The target is thioredoxin-like protein CXXS1, from Magnoliopsida.

Target sequence: MARVVKIDSAESWNFYVSQAKNQNCPIVAHFTALWCIPSVFMNSFFEELAFNYKDALFLIVDVDEVKEVASQLEVKAMPTFLFLKDGNAMDKLVGANPDEIKKRVDGFVQSSRVVHIA

Starting binder sequence: MSRVERIVIALARLAAALMSAAGGRNFRLEDVVVFPEDERRARAYLLVRDEETGERRAFTLDVRLDERGRSEWQAMRQLKDVREFEEARARQ

Predicted starting complex, target first:
């Protein structure tokens, strides 16, 4: 059972962003490249985050395989982690820092749950 | 040579090896230039050659160490033009 979805096209990216928007599901996207050793080292960590934060959709994008998405989102350095809600980029974190990434994911997912306090 | 310089050079060599393993062909680190910012932060410029096509690609690798001397943050970016590498080489 895959917990991180690999994006293989701009069409696939648009599909999952739209699907997540319709379900009020936050997205955490990991932009990576094969030449980027810090991004490769983050792969297993990202899988662990996906396992621990089941109410968010975790996507991985290879910037050389899906150039259109990386270009449109102005992703130039890897790894980059992009945080989306309702189809909008809400936050962006550049660089491999596991502690900071975990903190940002936790805060982002928690803030996405709290919307409906009466 | 400082610890951060040794670490960023080692990571540069690993990057070329990783590219080779992932790509199924030989990529060679042709040259590297290191600019320490302080004892815990450094940038390396990498020049990498695809040995099958002769194509050269340039990258930056940025590293920050924690207080214990271990890497706590890294990032890489592909440069648009290998001339940016040549400019970095000239600055050293």
């Amino acid at each position: 059972m895959a917990r991180v979805v690999k994006i293989d096209s701009a069409e696939s990216w648009n599909f999952y962003v739209s699907q997540a928007k319709n379900q009020n599901c936050p997205i955490v996207a990991h932009f990576t490249a094969l030449w980027c050793i810090p991004s490769v080292f983050m792969n297993s960590f990202f899988e662990e985050l996906a396992f621990n934060y089941k109410d968010a959709l975790f996507l991985i994008v290879d910037v050389d395989e899906v150039k259109e998405v990386a270009s449109q989102l102005e992703v130039k350095a890897m790894p980059t982690f992009l945080f989306l809600k309702d189809g909008n980029a809400m936050d962006k974190l550049v660089g491999a820092n596991p502690d900071e990434i975990k903190k940002r994911v936790d805060g982002f997912v928690q803030s996405s749950r709290v919307v409906h306090i009466a | 040579m400082s610890r951060v310089e040794r670490i960023v050079i080692a990571l540069a060599r690993l990057a070329a090896a990783l590219m080779s393993a992932a790509g199924g062909r030989n990529f060679r680190l042709e040259d590297v230039v290191v600019f320490p910012e302080d004892e815990r932060r450094a940038r390396a410029y990498l020049l990498v050659r695809d040995e099958e096509t002769g194509e050269r690609r340039a990258f930056t690798l940025d590293v920050r160490l924690d207080e214990r001397g271990r890497s706590e943050w890294q990032a890489m970016r592909q440069l648009k033009d290998v001339r940016e590498f040549e400019e970095a080489r000239a600055r050293q």

All structures and binding changes here are computational predictions, not observations.

## Design 1: Phe59 and Arg64

Q: Binder Phe59, in strand 3, rests against target Trp35, while Arg64 grazes target Asn97. Is the variant with Phe59 to Lys and Arg64 to Glu a stronger binder?

A: No, it is predicted to be far weaker. Lys59 still reaches Trp35, but Glu64 makes no lasting contact. Losing the pairing of aromatic rings may be costly, though the charge reversal could also contribute.

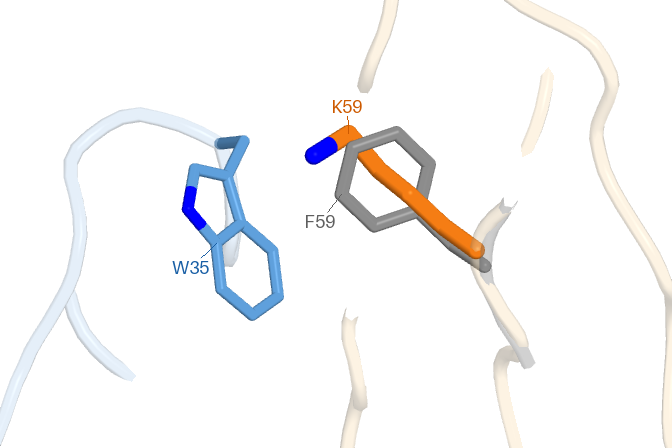
Phe59 to Lys beside target Trp35, with the old side chain gray, the new one orange and the target blue. Only one of the repeated predictions is pictured each time, with dashes for its possible hydrogen bonds; the text counts only contacts that most of the models share.

## Design 2: Ala75

Q: Binder Ala75, in strand 4, lightly touches target Pro38, Met78 and Gly95. Is the Ala75 to Arg variant worse at binding than the working design?

A: Yes, it is predicted to be worse. Arginine brushes more of the target without settling against it, and binder Trp73 loses its packing against target Val94. The space probably suits a small residue.

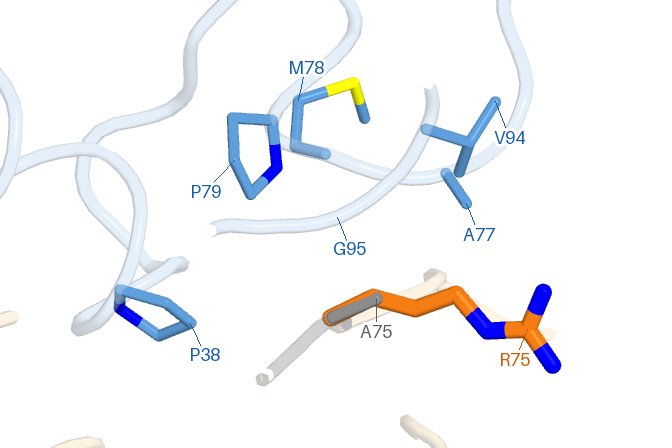
Ala75 to Arg among target Pro38, Ala77, Met78, Pro79, Val94 and Gly95.

## Design 3: Gln74

Q: Binder Gln74, in strand 4, lies against target Pro38 and shares a backbone hydrogen bond with target Ala96. Does Gln74 to Trp make a better binder?

A: Yes, in the prediction it does. Tryptophan keeps both interactions and adds packing with target Ile37, Phe41 and Ala96. Its broad rings likely cover this hydrophobic patch better than glutamine can. This becomes the working design.

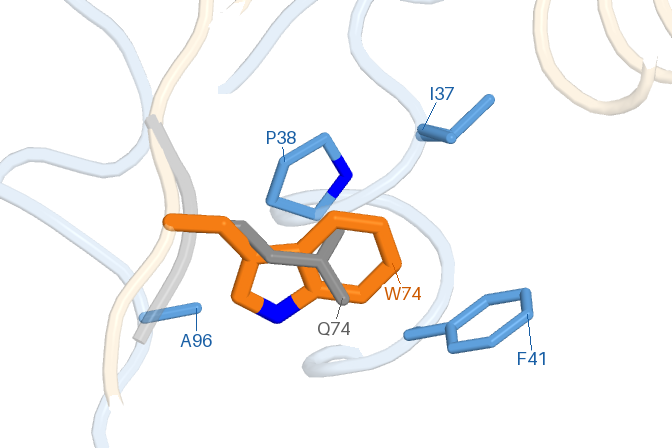
Gln74 to Trp with target Ile37, Pro38, Phe41 and Ala96.

## Design 4: Met76 and Arg77

Q: In strand 4, binder Met76 contacts target Trp35, Cys36 and Pro38 and hydrogen-bonds, backbone to backbone, with target Met78. Binder Arg77 lies along target Lys76 and Ala77. What is the expected outcome of Met76 to Leu with Arg77 to Tyr?

A: Probably greatly diminished binding. The complex cannot be modelled reliably, so neither new contacts nor individual blame can be assigned.

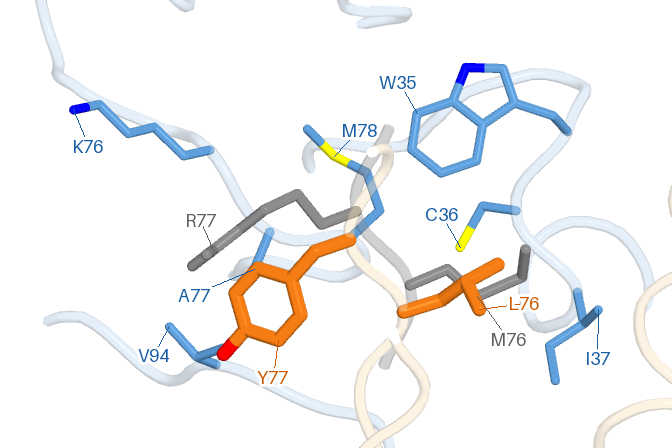
Met76 to Leu and Arg77 to Tyr near target Trp35, Cys36, Lys76 and Ala77.

## Design 5: Leu14 and Phe59

Q: Binder Leu14, in helix 1, meets target Ile37, and Phe59 meets target Trp35. What's the predicted effect of Leu14 to Ala with Phe59 to Leu?

A: Negative. Ala14 falls short of the target, and binder Trp74 also loses Ile37. Leu59 still touches Trp35 but has no ring to offer it. Either mutation could be responsible.

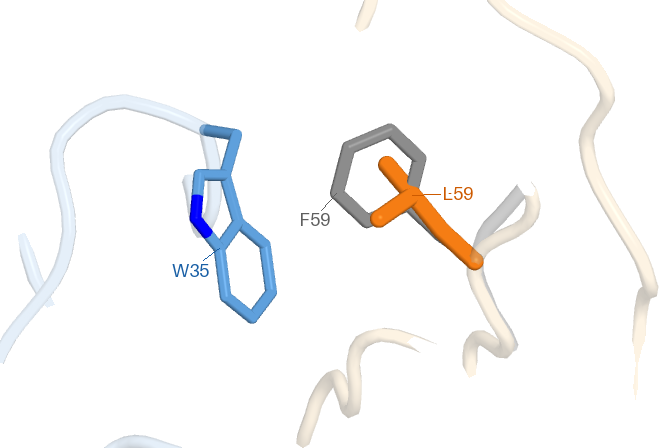
Phe59 to Leu beside target Trp35.

## Design 6: Phe59 and Ala75

Q: Binder Phe59 adjoins target Trp35, and Ala75 skims target Pro38, Met78 and Gly95. Is the variant with Phe59 to Leu and Ala75 to Ser a stronger binder?

A: No, it is modelled as weaker. Leu59 keeps its contact, and Ser75 adds only a faint touch on target Pro79. Leu59 is shared with design 5, which casts suspicion on it, though serine's hydroxyl may also suit these nonpolar surroundings poorly.

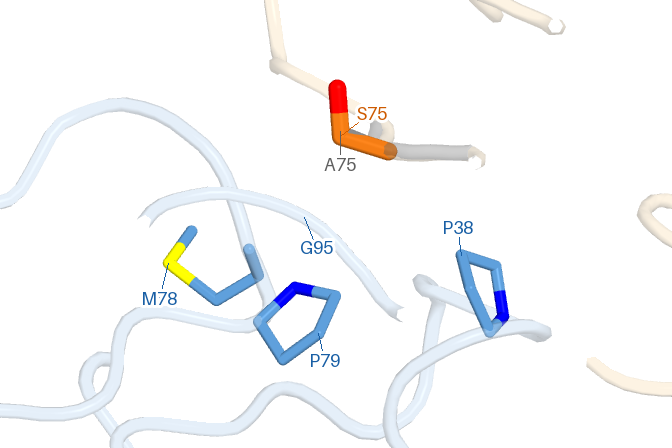
Ala75 to Ser with target Pro38, Met78, Pro79 and Gly95.

## Design 7: Met19 and Arg77

Q: Binder Met19, in helix 1, touches target Trp35, and Arg77 touches target Lys76 and Ala77. Is the variant with Met19 to Tyr and Arg77 to Ile worse at binding?

A: Yes, the prediction is much worse. Tyr19 adds target Leu34, but Ile77 loses Lys76, and binder Met76 loses target Pro38. A bulky ring or a branched side chain may have shifted strand 4.

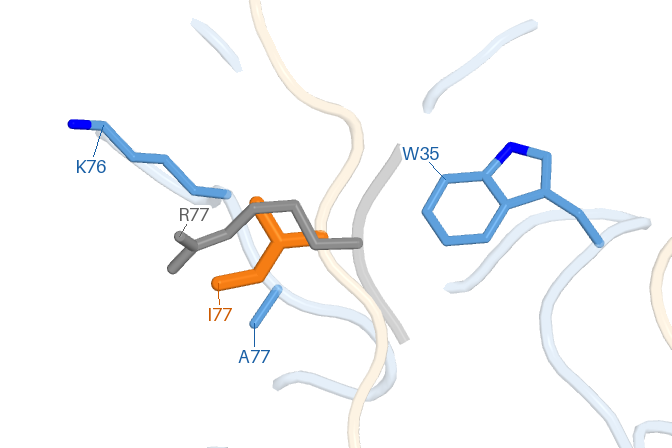
Arg77 to Ile near target Trp35, Lys76 and Ala77.

## Design 8: Arg77

Q: Binder Arg77 runs alongside target Lys76 and Ala77. Does Arg77 to Gln make a better binder?

A: No, predicted binding is about the same. Glutamine keeps both contacts, and binder Trp73 gains target Asn97. An unbranched stem seems to matter more here than positive charge. The working design retains arginine.

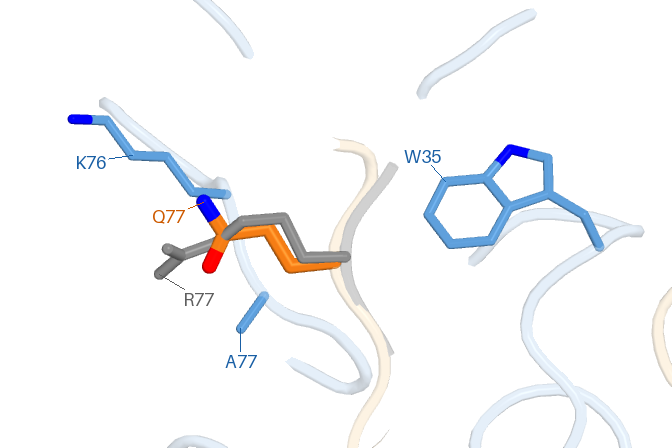
Arg77 to Gln near target Trp35, Lys76 and Ala77.

## Design 9: Leu14

Q: Binder Leu14 leans on target Ile37. What is the expected outcome of Leu14 to Gly?

A: Probably unchanged binding. Glycine makes no steady contact, so this side chain appears dispensable, which points further toward Leu59 as the problem in design 5. The working design keeps Leu14.

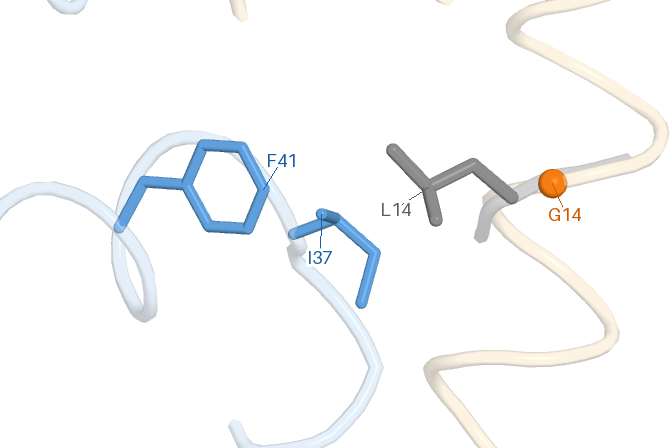
Leu14 to Gly near target Ile37 and Phe41.

## Design 10: Met19

Q: Binder Met19 sits against target Trp35. What's the predicted effect of Met19 to Asp?

A: Strongly negative. Aspartate hardly reaches the ring. A short, charged side chain likely gives up hydrophobic packing and is costly to shield from water.

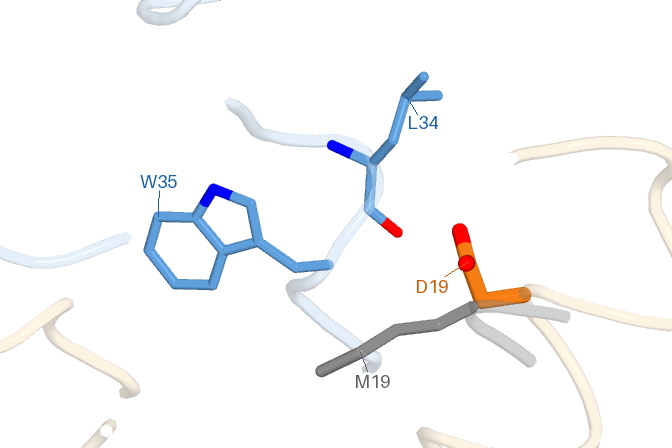
Met19 to Asp near target Leu34 and Trp35.

## Design 11: Ser71 and Gln78

Q: Binder Ser71, in a loop, has no steady target contact, while Gln78, in strand 4, touches target Trp35. Is the variant with Ser71 to Val and Gln78 to Met a stronger binder?

A: Yes, it is predicted to be stronger. Binder Met78 stays on Trp35, Val71 makes no lasting contact, and Trp73 gains target Asn97. Methionine plausibly suits the ring better than a polar amide, but valine could help indirectly. Both enter the working design.

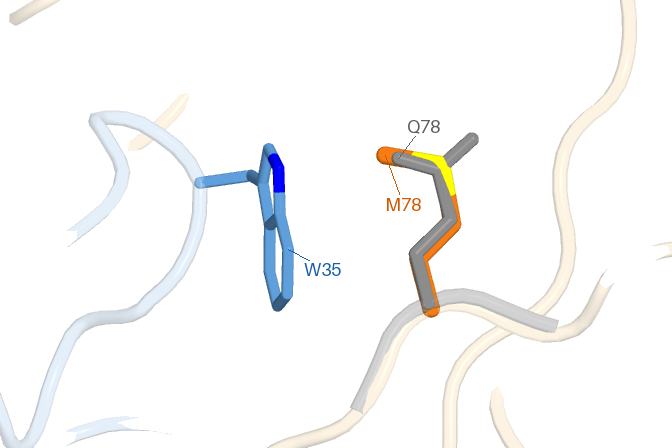
Gln78 to Met beside target Trp35.

## Design 12: Leu18 and Trp74

Q: Binder Leu18, in helix 1, contacts target Ile37, and Trp74 covers target Ile37, Pro38, Phe41 and Ala96. Is the variant with Leu18 to Ala and Trp74 to Met worse at binding?

A: Yes, it is computed to be worse. Ala18 still touches Ile37, but binder Ala15 no longer does. Met74 keeps only Pro38 and the backbone bond to Ala96. Reduced coverage of the hydrophobic patch is the likely cause.

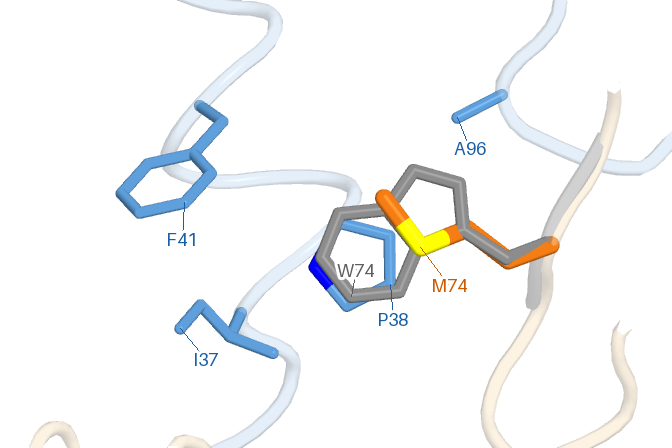
Trp74 to Met with target Ile37, Pro38, Phe41 and Ala96.

## Design 13: Phe59

Q: Binder Phe59 presses against target Trp35. Does Phe59 to Trp make a better binder?

A: No, the prediction is for a worse one. Trp59 keeps the contact, but binder Glu72 loses its backbone hydrogen bond to target Asn97. Being aromatic is apparently not enough, and the larger ring may nudge the binder out of position.

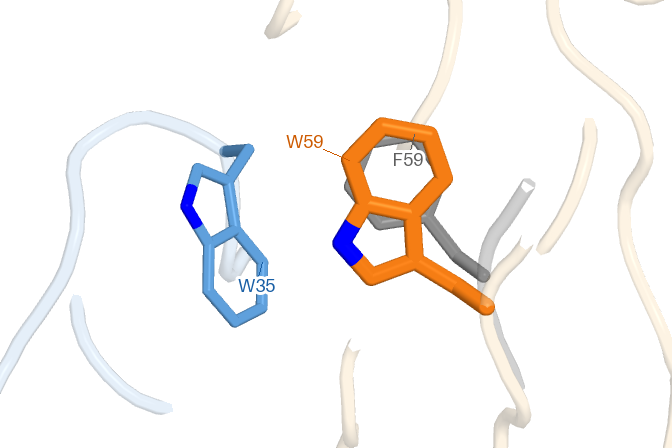
Phe59 to Trp beside target Trp35.

## Design 14: Ala75 and Met76

Q: Binder Ala75 grazes target Pro38, Met78 and Gly95, while Met76 fits against target Trp35, Cys36 and Pro38. What is the expected outcome of Ala75 to Arg with Met76 to Leu?

A: Probably sharply diminished binding, with no trustworthy arrangement of the complex. Arg75 alone did less harm in design 2, so Leu76 likely adds to the damage.

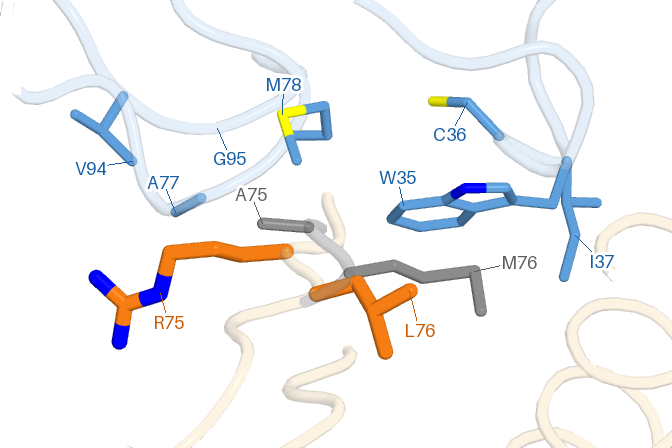
Ala75 to Arg and Met76 to Leu near target Trp35, Cys36, Met78 and Gly95.

## Design 15: Leu18 and Met76

Q: Binder Leu18 touches target Ile37, and Met76 spans target Trp35, Cys36 and Pro38. What's the predicted effect of Leu18 to Phe with Met76 to Ala?

A: Very negative. Phe18 adds target Val40, while binder Ala15 loses Ile37. Ala76 keeps Cys36 and the backbone bond to target Met78 but loses Trp35 and Pro38. The space methionine leaves empty probably matters, though Phe18 may contribute.

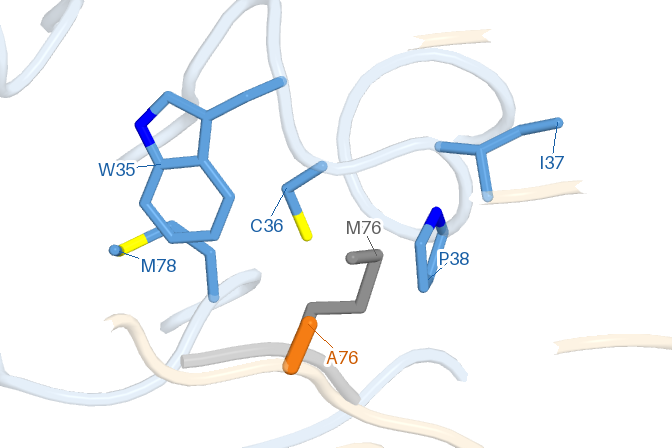
Met76 to Ala with target Trp35, Cys36, Ile37, Pro38 and Met78.

## Design 16: Glu72 and Trp74

Q: Binder Glu72, in strand 4, makes a backbone hydrogen bond to target Asn97, and Trp74 lies across target Ile37, Pro38, Phe41 and Ala96. Is the variant with Glu72 to Leu and Trp74 to Ile a stronger binder?

A: No, it is predicted to be much weaker. Leu72 loses the hydrogen bond, and binder Trp73 loses Asn97. Ile74 retains only Pro38 and its backbone bond to Ala96. Both mutations plausibly loosen this end of the strand.

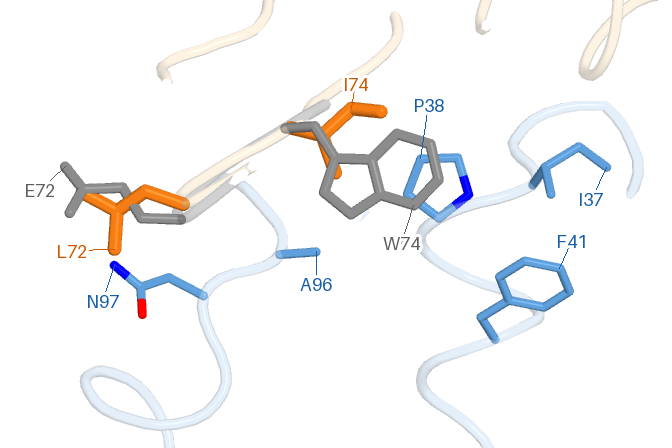
Glu72 to Leu and Trp74 to Ile with target Ile37, Pro38, Phe41, Ala96 and Asn97.

## Design 17: Leu18 and Gly23

Q: In helix 1, binder Leu18 meets target Ile37, while Gly23 has no steady contact. Is the variant with Leu18 to Glu and Gly23 to Tyr worse at binding?

A: No, it is predicted to be better. Tyr23 reaches target Leu34 and Trp35, Glu18 touches both Ile37 and target Phe41, and binder Leu14 gains Phe41. Tyrosine may fill unused space, while glutamate may pack through its stem and leave its charge in water. Their contributions cannot be separated, and both join the working design.

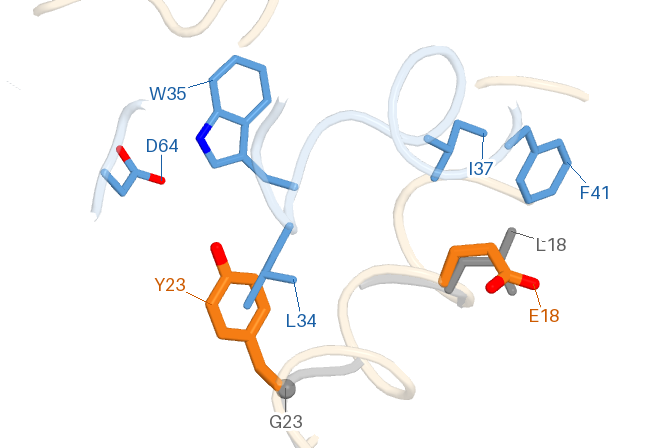
Leu18 to Glu and Gly23 to Tyr with target Leu34, Trp35, Ile37, Phe41 and Asp64.

## Design 18: Trp73 and Met76

Q: In strand 4, binder Trp73 hydrogen-bonds to target Val94's backbone and contacts Val94, Gly95 and Asn97. Binder Met76 nestles against target Trp35, Cys36 and Pro38. Does Trp73 to Thr with Met76 to Leu make a better binder?

A: No, the prediction is far worse, and the binder's placement becomes uncertain. This is the third such result with Leu76, suggesting that its branched shape fits poorly, although losing Trp73 could also hurt.

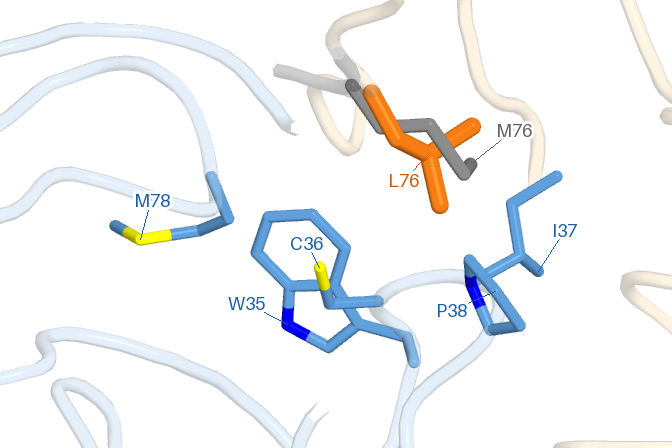
Met76 to Leu near target Trp35, Cys36, Ile37, Pro38 and Met78.

## Design 19: Tyr23 and Glu72

Q: Binder Tyr23 contacts target Leu34 and Trp35, and Glu72 has its backbone hydrogen bond to target Asn97. What is the expected outcome of Tyr23 to Met with Glu72 to Asn?

A: Probably unchanged binding. Both replacements preserve those interactions, suggesting that position 23 needs no ring and position 72 no charge. The working design stays as it is.

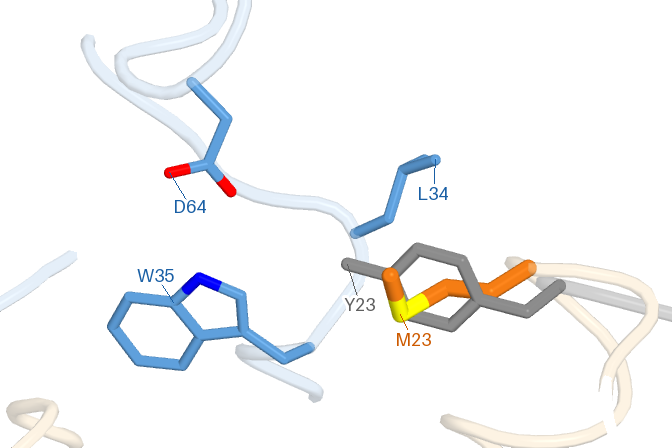
Tyr23 to Met near target Leu34, Trp35 and Asp64.

## What the predictions favor

The best overall is design 17, predicted to bind far better than the start through a confidently modelled interface. It carries Leu18 to Glu, Gly23 to Tyr, Ser71 to Val, Gln74 to Trp and Gln78 to Met.

Final binder sequence: MSRVERIVIALARLAAAEMSAAYGRNFRLEDVVVFPEDERRARAYLLVRDEETGERRAFTLDVRLDERGRVEWWAMRMLKDVREFEEARARQ

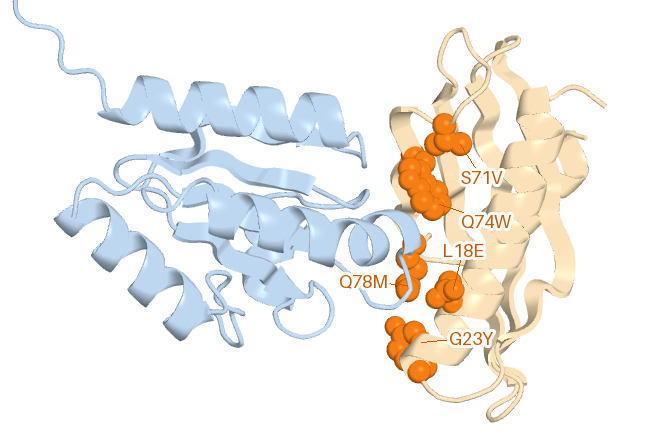
The final complex, with the target pale blue, the binder pale orange and the side chains changed from the start as orange spheres.

The predictions favor a binder strand that makes backbone hydrogen bonds to target Met78, Ala96 and Asn97. Along it, tryptophan at binder position 74 covers target Ile37, Pro38 and Phe41, and flexible methionine at 76 fits against target Trp35, Cys36 and Pro38. Binder Trp73 adds a bond to target Val94, position 75 does best with alanine, and 77 accepts arginine or glutamine.

Target Trp35 is best surrounded by nonpolar binder side chains: phenylalanine at 59, methionine at 19 and probably 78, and tyrosine or methionine at 23. Near target Ile37, the binder has more freedom, tolerating glycine at 14 and glutamate at 18.

The predictions argue against aspartate at binder position 19, arginine at 75 and tryptophan at 59. They also discourage shrinking Trp74 or Phe59 and replacing Met76, though that evidence comes from paired mutations.